Tuning a nanobody against a cytochrome c domain

A single lysine on the target sits among an aspartate, a glutamate, a tyrosine and a serine of the starting binder, next to a stretch of hydrophobic helical surface. The target is a cytochrome c domain-containing protein from Alphaproteobacteria, and the binder is a nanobody of 117 residues.

Target sequence: MFLSIIILPQVIKADDLFDLGKKIFLEKGNCTTCHTLNDANSYGNVGPNLDEIKPDIARILLAVTNGIGVMPSYEGELSKSEIIAVATYVAQITN

Starting nanobody: QVQLVESGGGLVQSGDSLRLSCTASGRIFDLLSIGWYRQAPGKRRELVADIILQTAKIYADSVKGRFTISRDNTKDTVYLQMNSLKPEDTAVYYCNALTEENLPEYWGKGTQVTVSS

Here is the predicted structure of the unmutated complex.
Amino acid sequence: MFLSIIILPQVIKADDLFDLGKKIFLEKGNCTTCHTLNDANSYGNVGPNLDEIKPDIARILLAVTNGIGVMPSYEGELSKSEIIAVATYVAQITN
Amino acid sequence: QVQLVESGGGLVQSGDSLRLSCTASGRIFDLLSIGWYRQAPGKRRELVADIILQTAKIYADSVKGRFTISRDNTKDTVYLQMNSLKPEDTAVYYCNALTEENLPEYWGKGTQVTVSS
Repeated sequence: MFLSIIILPQVIKADDLFDLGKKIFLEKGNCTTCHTLNDANSYGNVGPNLDEIKPDIARILLAVTNGIGVMPSYEGELSKSEIIAVATYVAQITN
Repeated sequence: QVQLVESGGGLVQSGDSLRLSCTASGRIFDLLSIGWYRQAPGKRRELVADIILQTAKIYADSVKGRFTISRDNTKDTVYLQMNSLKPEDTAVYYCNALTEENLPEYWGKGTQVTVSS
């Protein structure tokens, strides 16, 4: 038992990020109005169908942070952790 | 608590290179993210380059191929190598770090980069 306690710097909480990301997608991010994503029961068609394009996490982070086209920037609207969370959720559920 | 100290900004000509440094008061390996934003006068602050989840490197489309983010864990320092600078790269560049998803982000004071034609 003595060696079972490893004081690691915060083990990245992937499940926490996924759960927070889904919540942001449905609520604070209001992503359902524009995007299709079946896991979220989202059928918006103003933006891309996320199940089809299967964006990687880097692409999602960039789009949410800086905006692209008609998609607004969420910098200043969502915290950095919320943006990472929603990007994590979308990337995980589509890839 | 993280303190971020930036250096390397300055006035240069179009086509020149600069290297920005950001030294963190703590191990950068432990950060959820560390990277660079910039804000030009009258513009919204935008993400320029970032290292997230310890592995992924992200670049804004406007800088891809010209800018490179890297880190040196032995110095707790992240670098932004900026090549082929353009006047539109003129901005205050800010280092940003996030330690955990539920904690606030940490910002440096910013360093001015000015690119004249």

All structures and outcomes here come from comparing computed models, and none is measured. Residues are numbered sequentially along each chain, without an antibody numbering scheme. That lysine is the target's Lys80.

Each step makes one or two replacements in the best nanobody so far, called the reference. They carry forward only if the variant becomes the new reference.

1. Problem: Binder Ile52 in CDR2 rests against target Leu61, and Glu100 in CDR3 forms a salt bridge with target Lys13. Would you expect Ile52Val + Glu100Leu to help engagement? Solution: No, it should hinder it. The model finds no reliable pose. A shorter hydrophobic side chain or the missing charge could be responsible, and the starting design stays.

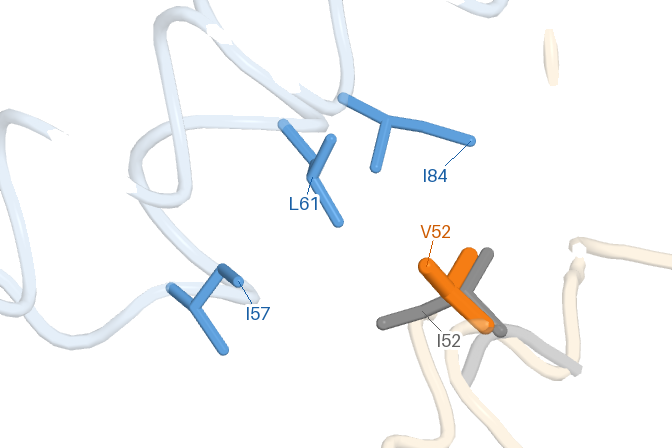
Ile52Val near target Ile57, Leu61 and Ile84, with the old side chain in gray, the new one in orange and target residues in blue. Only one of the repeated predictions is pictured each time, with dashes for its possible hydrogen bonds; the discussion ignores those that don't recur across predictions.

2. Problem: Binder Ser33 in CDR1 hydrogen-bonds to target Lys80, while Ile58 in CDR2 lies against target Ala58 and Leu62. After Ser33Arg + Ile58Val, how well does the nanobody bind? Solution: Far less well, the model predicts, and it cannot place the binder with confidence. Arginine could crowd and repel Lys80, but this pair alone cannot assign blame.

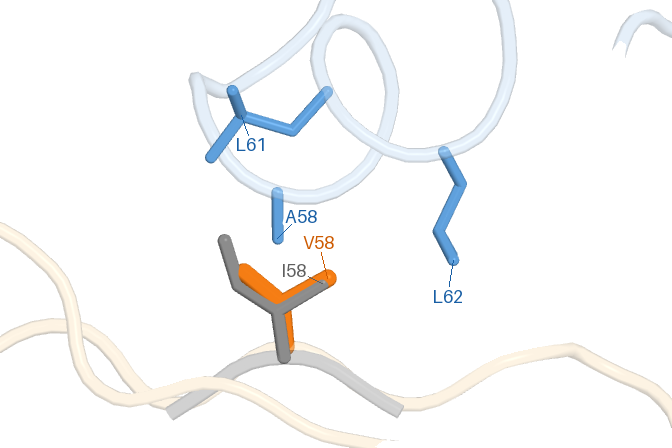
Ile58Val with target Ala58, Leu61 and Leu62.

3. Problem: Does Ile58Val alone, at that same contact with target Ala58 and Leu62, bring about stronger binding? Solution: Yes, much stronger binding is predicted, and this becomes the reference. Val58 meets target Ala58 and Leu61. Binder Ile52 also reaches target Ile57, and binder Leu53 reaches target Ile84, although Ser33 loses its hydrogen bond to the target's Lys80. Removing one carbon seems to let CDR2 settle against the helices. This also points to Arg33 as the trouble in step 2.

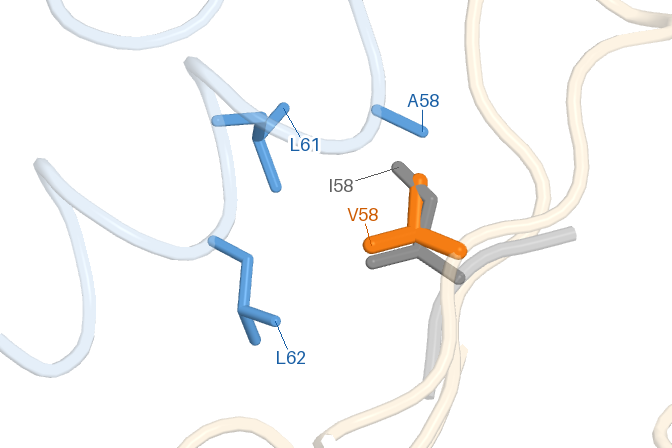
Ile58Val beside target Ala58, Leu61 and Leu62.

4. Problem: Binder Ile52 now touches target Ile57 and Leu61. Glu105 in CDR3 lies along target Lys80 and hydrogen-bonds to its backbone. Does Ile52Val + Glu105Tyr bind more tightly or more loosely than the reference? Solution: Far more loosely in the prediction, with no trustworthy pose. Valine may shorten a useful contact and tyrosine removes a negative charge beside the lysine, but their effects cannot be separated.

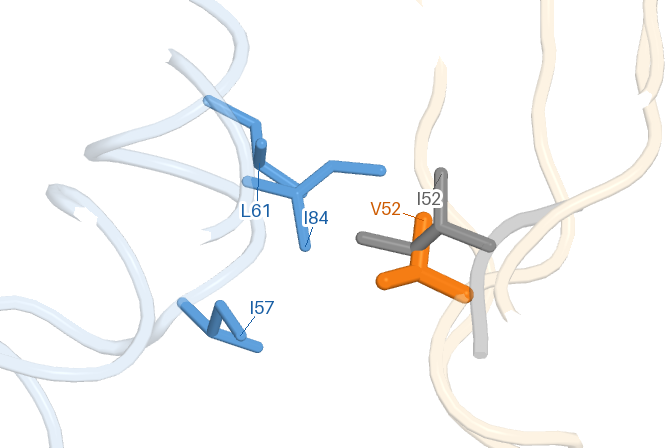
Ile52Val with target Ile57, Leu61 and Ile84.

5. Problem: Binder Ser33 only grazes target Lys80 and Ile84, while Glu105 still holds Lys80. Would you expect Ser33Val + Glu105Lys to help? Solution: No, it should hinder engagement severely. No dependable pose emerges. A lysine beside the target's lysine plausibly causes repulsion, though the branched valine may also fit poorly.

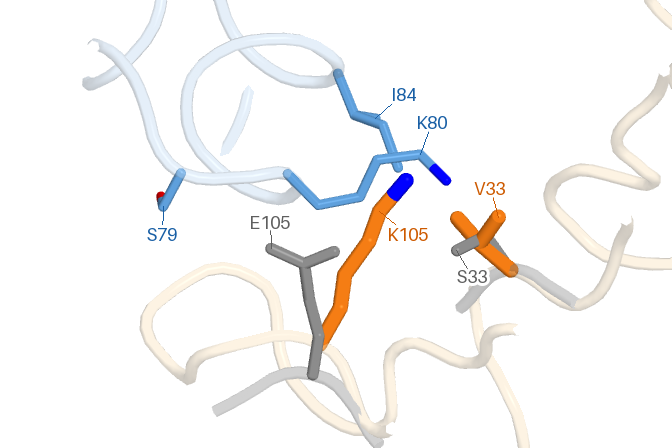
Glu105Lys and Ser33Val, laid onto the earlier design's pose, with target Ser79, Lys80 and Ile84.

6. Problem: Binder Tyr59 in CDR2 makes only glancing contact with target Leu62. After Tyr59Ile, how well does the nanobody bind? Solution: Probably better than before, and the variant becomes the reference. Ile59 itself hardly touches the target, but binder Leu47 gains contact with target Leu61, and Val58 with target Leu62. The benefit looks indirect, perhaps from neighbours seating better.

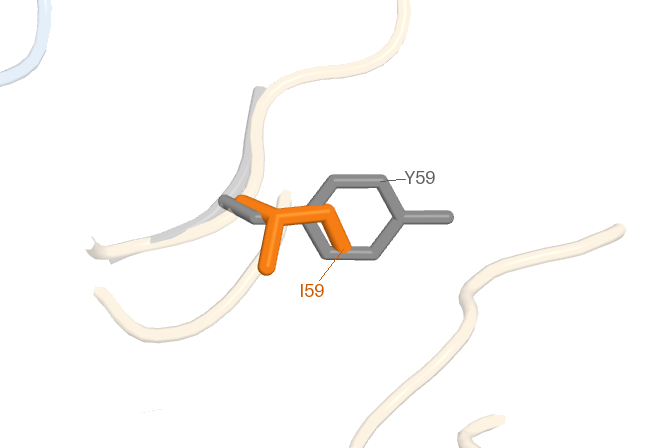
Tyr59Ile, with no target residue close enough to be drawn.

7. Problem: Binder Leu98 in CDR3 nestles against target Lys80 and Ser81. Does Leu98Trp bring about stronger binding? Solution: No, predicted binding weakens sharply. Trp98 touches target Ser81 and Ile84 but gives up Lys80, and a new hydrogen bond from binder Asn96 to that lysine does not compensate. The indole ring is probably too bulky to sit where leucine does.

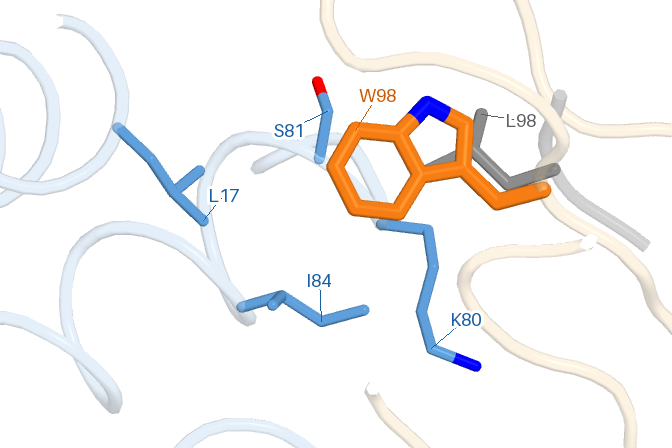
Leu98Trp with target Leu17, Lys80, Ser81 and Ile84.

8. Problem: Binder Glu101 in CDR3 just brushes target Lys13. Does Glu101Ala bind more tightly or more loosely? Solution: Neither; predicted binding is about the same, so the reference stays. Ala101 touches target Ile12, and its backbone hydrogen-bonds to target Ser81. These small gains may simply offset the loss of a loosely engaged charge.

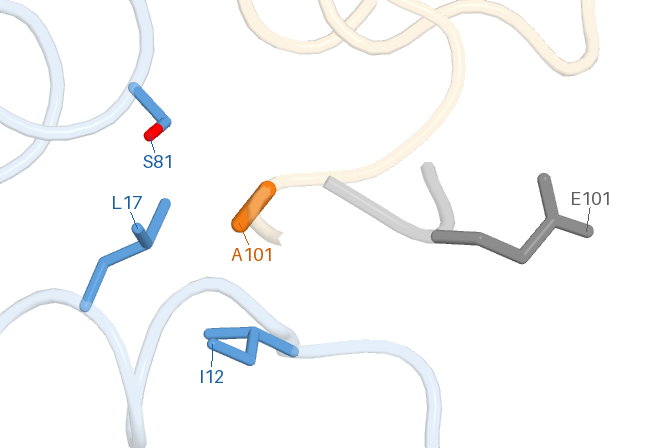
Glu101Ala, with the old binder laid onto the new pose, near target Ile12, Leu17 and Ser81.

9. Problem: In CDR3, binder Asn96 lightly touches target Lys80, and Glu100 now only skims target Lys13. Would you expect Asn96Tyr + Glu100Thr to help? Solution: No, it should hinder engagement greatly. Tyr96 presses against the target's Lys80 while binder Glu105 loses its packing there, and Thr100 merely grazes target Gln10, Val11 and Ile12. The ring may displace a better partner, though the lost charge could matter too.

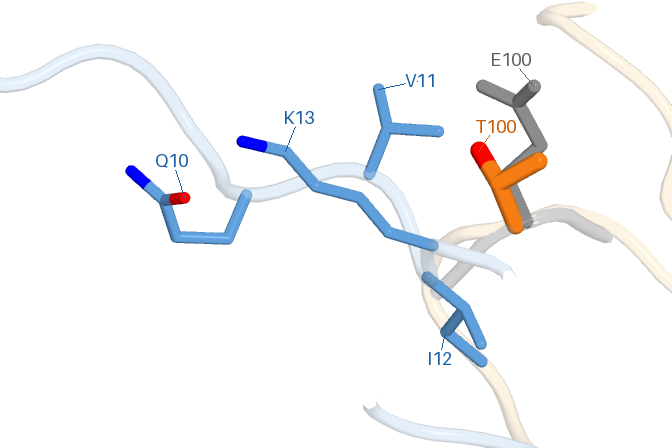
Glu100Thr with target Gln10, Val11, Ile12 and Lys13.

10. Problem: Binder Glu100 sits within faint reach of target Lys13. After Glu100Leu alone, how well does the nanobody bind? Solution: Probably less well than before. Leu100 finds only slight contact with target Gln10, Val11 and Ile12, and binder Asn96 gains a hydrogen bond to target Lys80. Glutamate may supply an attraction to Lys13 even at a distance, while leucine finds nowhere to bury itself.

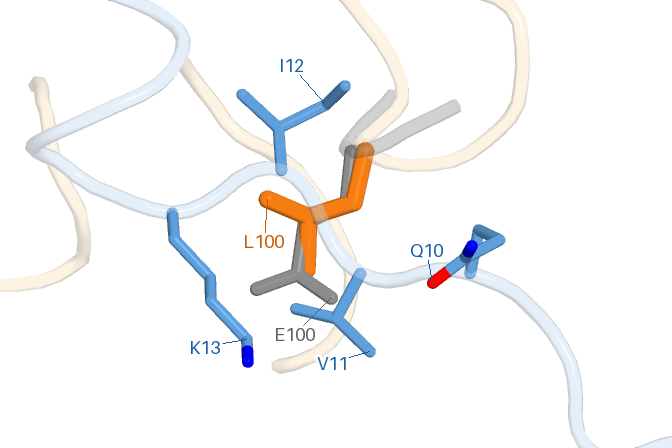
Glu100Leu with target Gln10, Val11, Ile12 and Lys13.

11. Problem: Binder Leu53 in CDR2 leans on target Ile84. Does Leu53Ile bring about stronger binding? Solution: No; predicted binding roughly matches the reference, which stays. Ile53 keeps the same contact, so shifting the branch point of an equally sized side chain apparently matters little here.

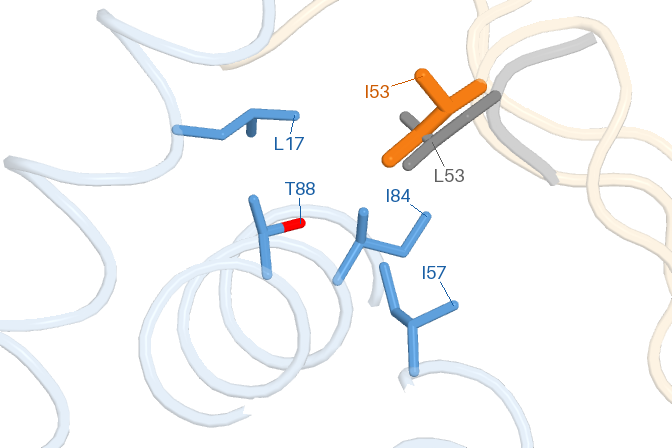
Leu53Ile with target Leu17, Ile57, Ile84 and Thr88.

12. Problem: Binder Val58 fits against target Ala58, Leu61 and Leu62. Does Val58Ile, restoring the original residue, bind more tightly or more loosely? Solution: More loosely, the model predicts. Ile58 keeps target Ala58 and Leu62 but loses Leu61. As step 3 suggests, the extra carbon may hold the binder away from the helix.

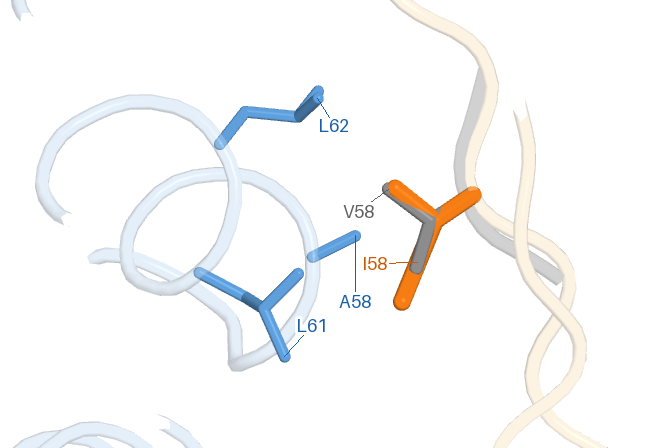
Val58Ile with target Ala58, Leu61 and Leu62.

13. Problem: Would you expect Val58Pro, at the same contact with target Ala58, Leu61 and Leu62, to help? Solution: No, it should hinder engagement. Pro58 also loses target Leu61 while keeping the other contacts. Since proline is compact too, smallness alone seems insufficient: valine's branched shape, or its less constrained backbone, probably matters.

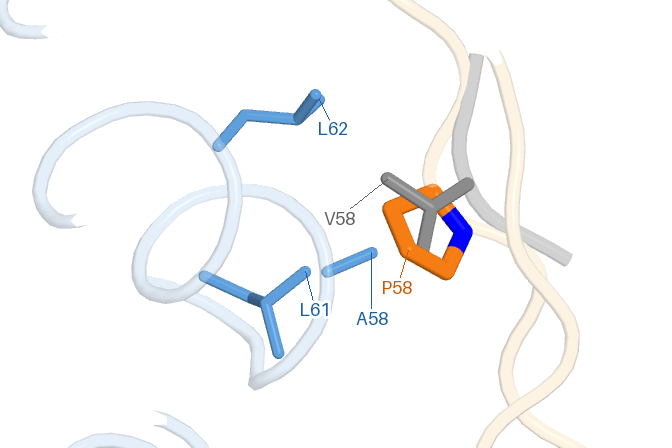
Val58Pro with target Ala58, Leu61 and Leu62.

14. Problem: Binder Ser33 lies at the fringe of target Lys80 and Ile84, and Glu100 at the fringe of target Lys13. After Ser33Asn + Glu100Leu, how well does the nanobody bind? Solution: Probably far less well. Asn33 pushes against target Ile84, and Leu100 hardly reaches target Val11 and Ile12. Glu100Leu alone costs less in step 10, so asparagine likely adds harm, perhaps by squeezing a larger polar group against a hydrophobic one.

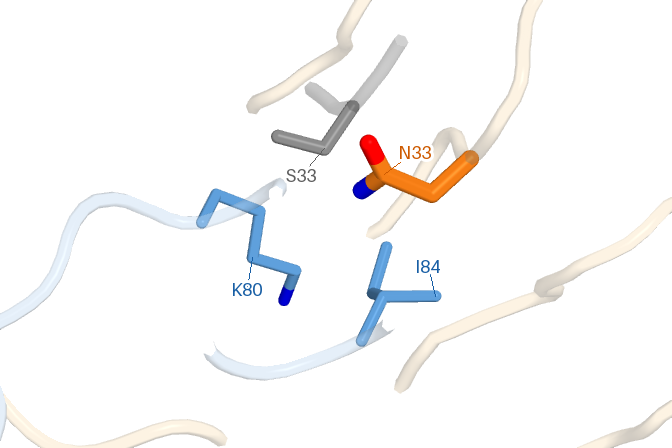
Ser33Asn with target Lys80 and Ile84.

15. Problem: In CDR2, binder Leu53 contacts target Ile84, while Ala56 scarcely reaches target Ile57. Does Leu53Phe + Ala56Ile bring about stronger binding? Solution: Yes, stronger binding is predicted, and both replacements enter the reference. Phe53 spans target Leu17, Ile57 and Ile84, and Ile56 packs against target Ile57. Together they appear to cover more hydrophobic surface, although the share of each is unknown.

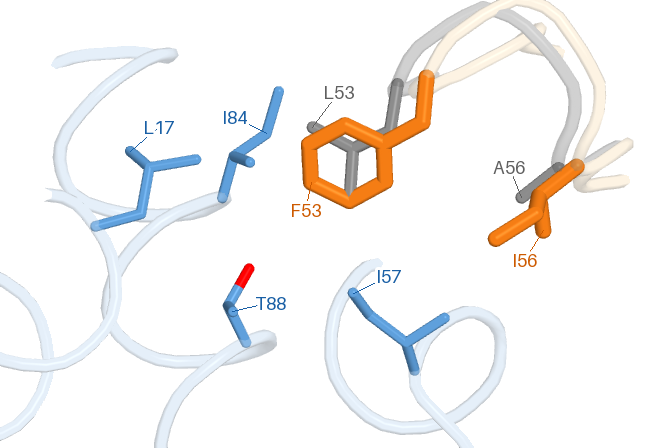
Leu53Phe and Ala56Ile with target Leu17, Ile57, Ile84 and Thr88.

16. Problem: Binder Glu101 has no lasting target contact in this reference. Does Glu101Ala now bind more tightly or more loosely? Solution: Neither; it is predicted to bind about as well and is not kept. Ala101 again hydrogen-bonds to target Ser81 through its backbone, with no evident benefit. The side chain here seems to contribute little.

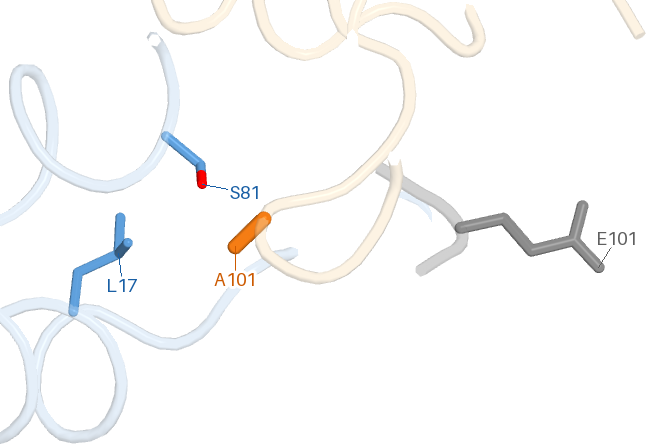
Glu101Ala, with the old binder laid onto the new pose, near target Leu17 and Ser81.

17. Problem: Binder Ile59 only grazes target Leu62. Would you expect Ile59Tyr, a return to the starting residue, to help? Solution: No, predicted engagement seems unaffected, and Ile59 stays. Tyr59 is just as peripheral, though binder Leu47 loses contact with target Leu62. The contacts do not explain why isoleucine's advantage in step 6 fades; it may depend on the rest of CDR2.

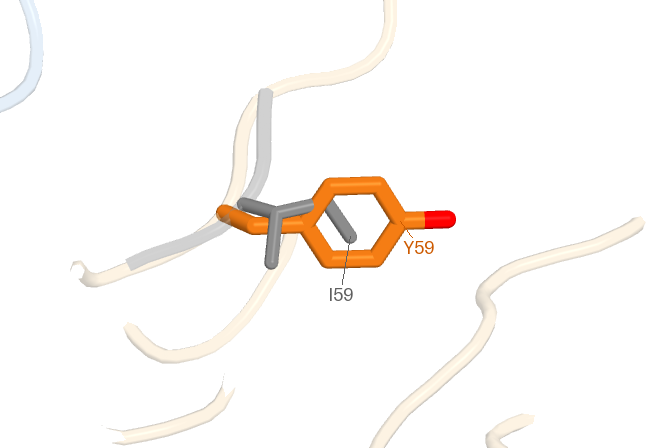
Ile59Tyr, with no target residue near enough to be drawn.

18. Problem: Binder Asn102 in CDR3 makes no consistent contact with the target. After Asn102Tyr, how well does the nanobody bind? Solution: Probably about as well as before, so the reference stands. Tyr102 just brushes target Asp16, presumably too far out to bury much of its ring.

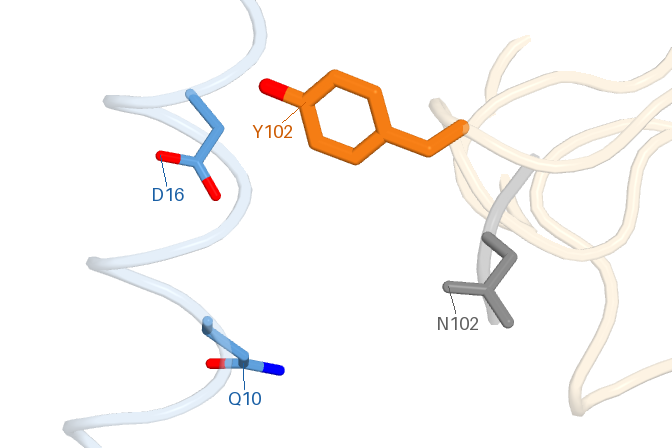
Asn102Tyr with target Gln10 and Asp16.

19. Problem: Binder Asp50 in CDR2 forms a salt bridge with target Lys80, and Val58 sits against target Ala58, Leu61 and Leu62. Does Asp50Gly + Val58Trp bring about stronger binding? Solution: No, predicted binding weakens drastically, and the model settles on no convincing pose. Glycine removes the lysine's charge partner, and tryptophan adds bulk where even isoleucine seems too large. Either could be the cause.

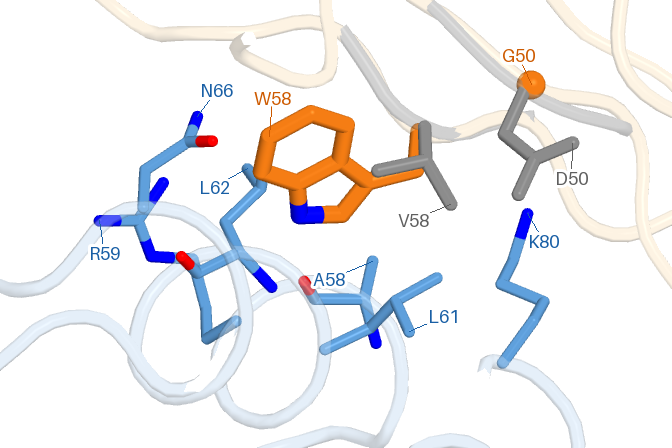
Val58Trp and Asp50Gly, laid onto the earlier design's pose, with target Ala58, Arg59, Leu61, Leu62, Asn66 and Lys80.

The best design is the one from step 15, carrying Leu53Phe + Ala56Ile + Ile58Val + Tyr59Ile, all in CDR2. It is predicted to bind far better than the start, with a confidently modelled interface.

Final nanobody: QVQLVESGGGLVQSGDSLRLSCTASGRIFDLLSIGWYRQAPGKRRELVADIIFQTIKVIADSVKGRFTISRDNTKDTVYLQMNSLKPEDTAVYYCNALTEENLPEYWGKGTQVTVSS

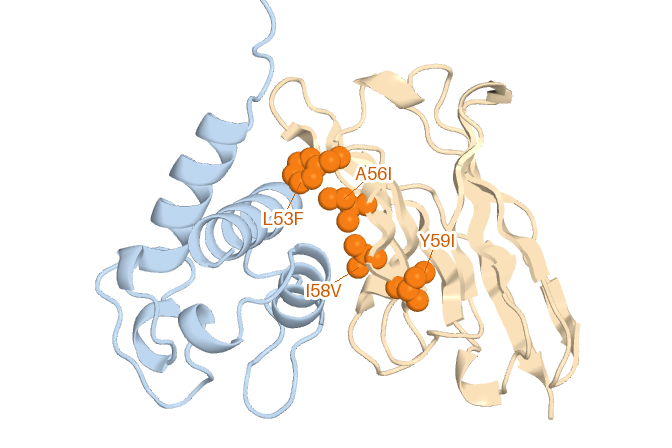
The final complex, with the target in pale blue, the binder in pale orange and the side chains that differ from the start as orange spheres.

What does this target want from a binder? The predictions favor closely fitted hydrophobic side chains over the target's Leu17, Ile57, Ala58, Leu61, Leu62 and Ile84. Valine at binder position 58 is the clearest preference, ahead of isoleucine and proline. Phe53 and Ile56 help as a pair, alongside the retained Ile52 and the framework's Leu47.

Around target Lys80, the predictions favor keeping the binder's acidic and polar partners: Asp50 for a salt bridge, Tyr37 and Asn96 for hydrogen bonds, and Glu105 alongside, with Leu98 for packing. The framework adds salt bridges from Arg45 to target Glu75 and from Asp61 to target Arg59. Of all these, only Leu98 is replaced on its own, so the case for the others rests on modelled contacts and paired replacements.

The predictions argue against enlarging binder Ser33 or Leu98, placing positive charge near target Lys80, and trading binder Glu100 for leucine. Binder positions 101 and 102 appear tolerant of the replacements tried, and the preference at position 59 depends on context.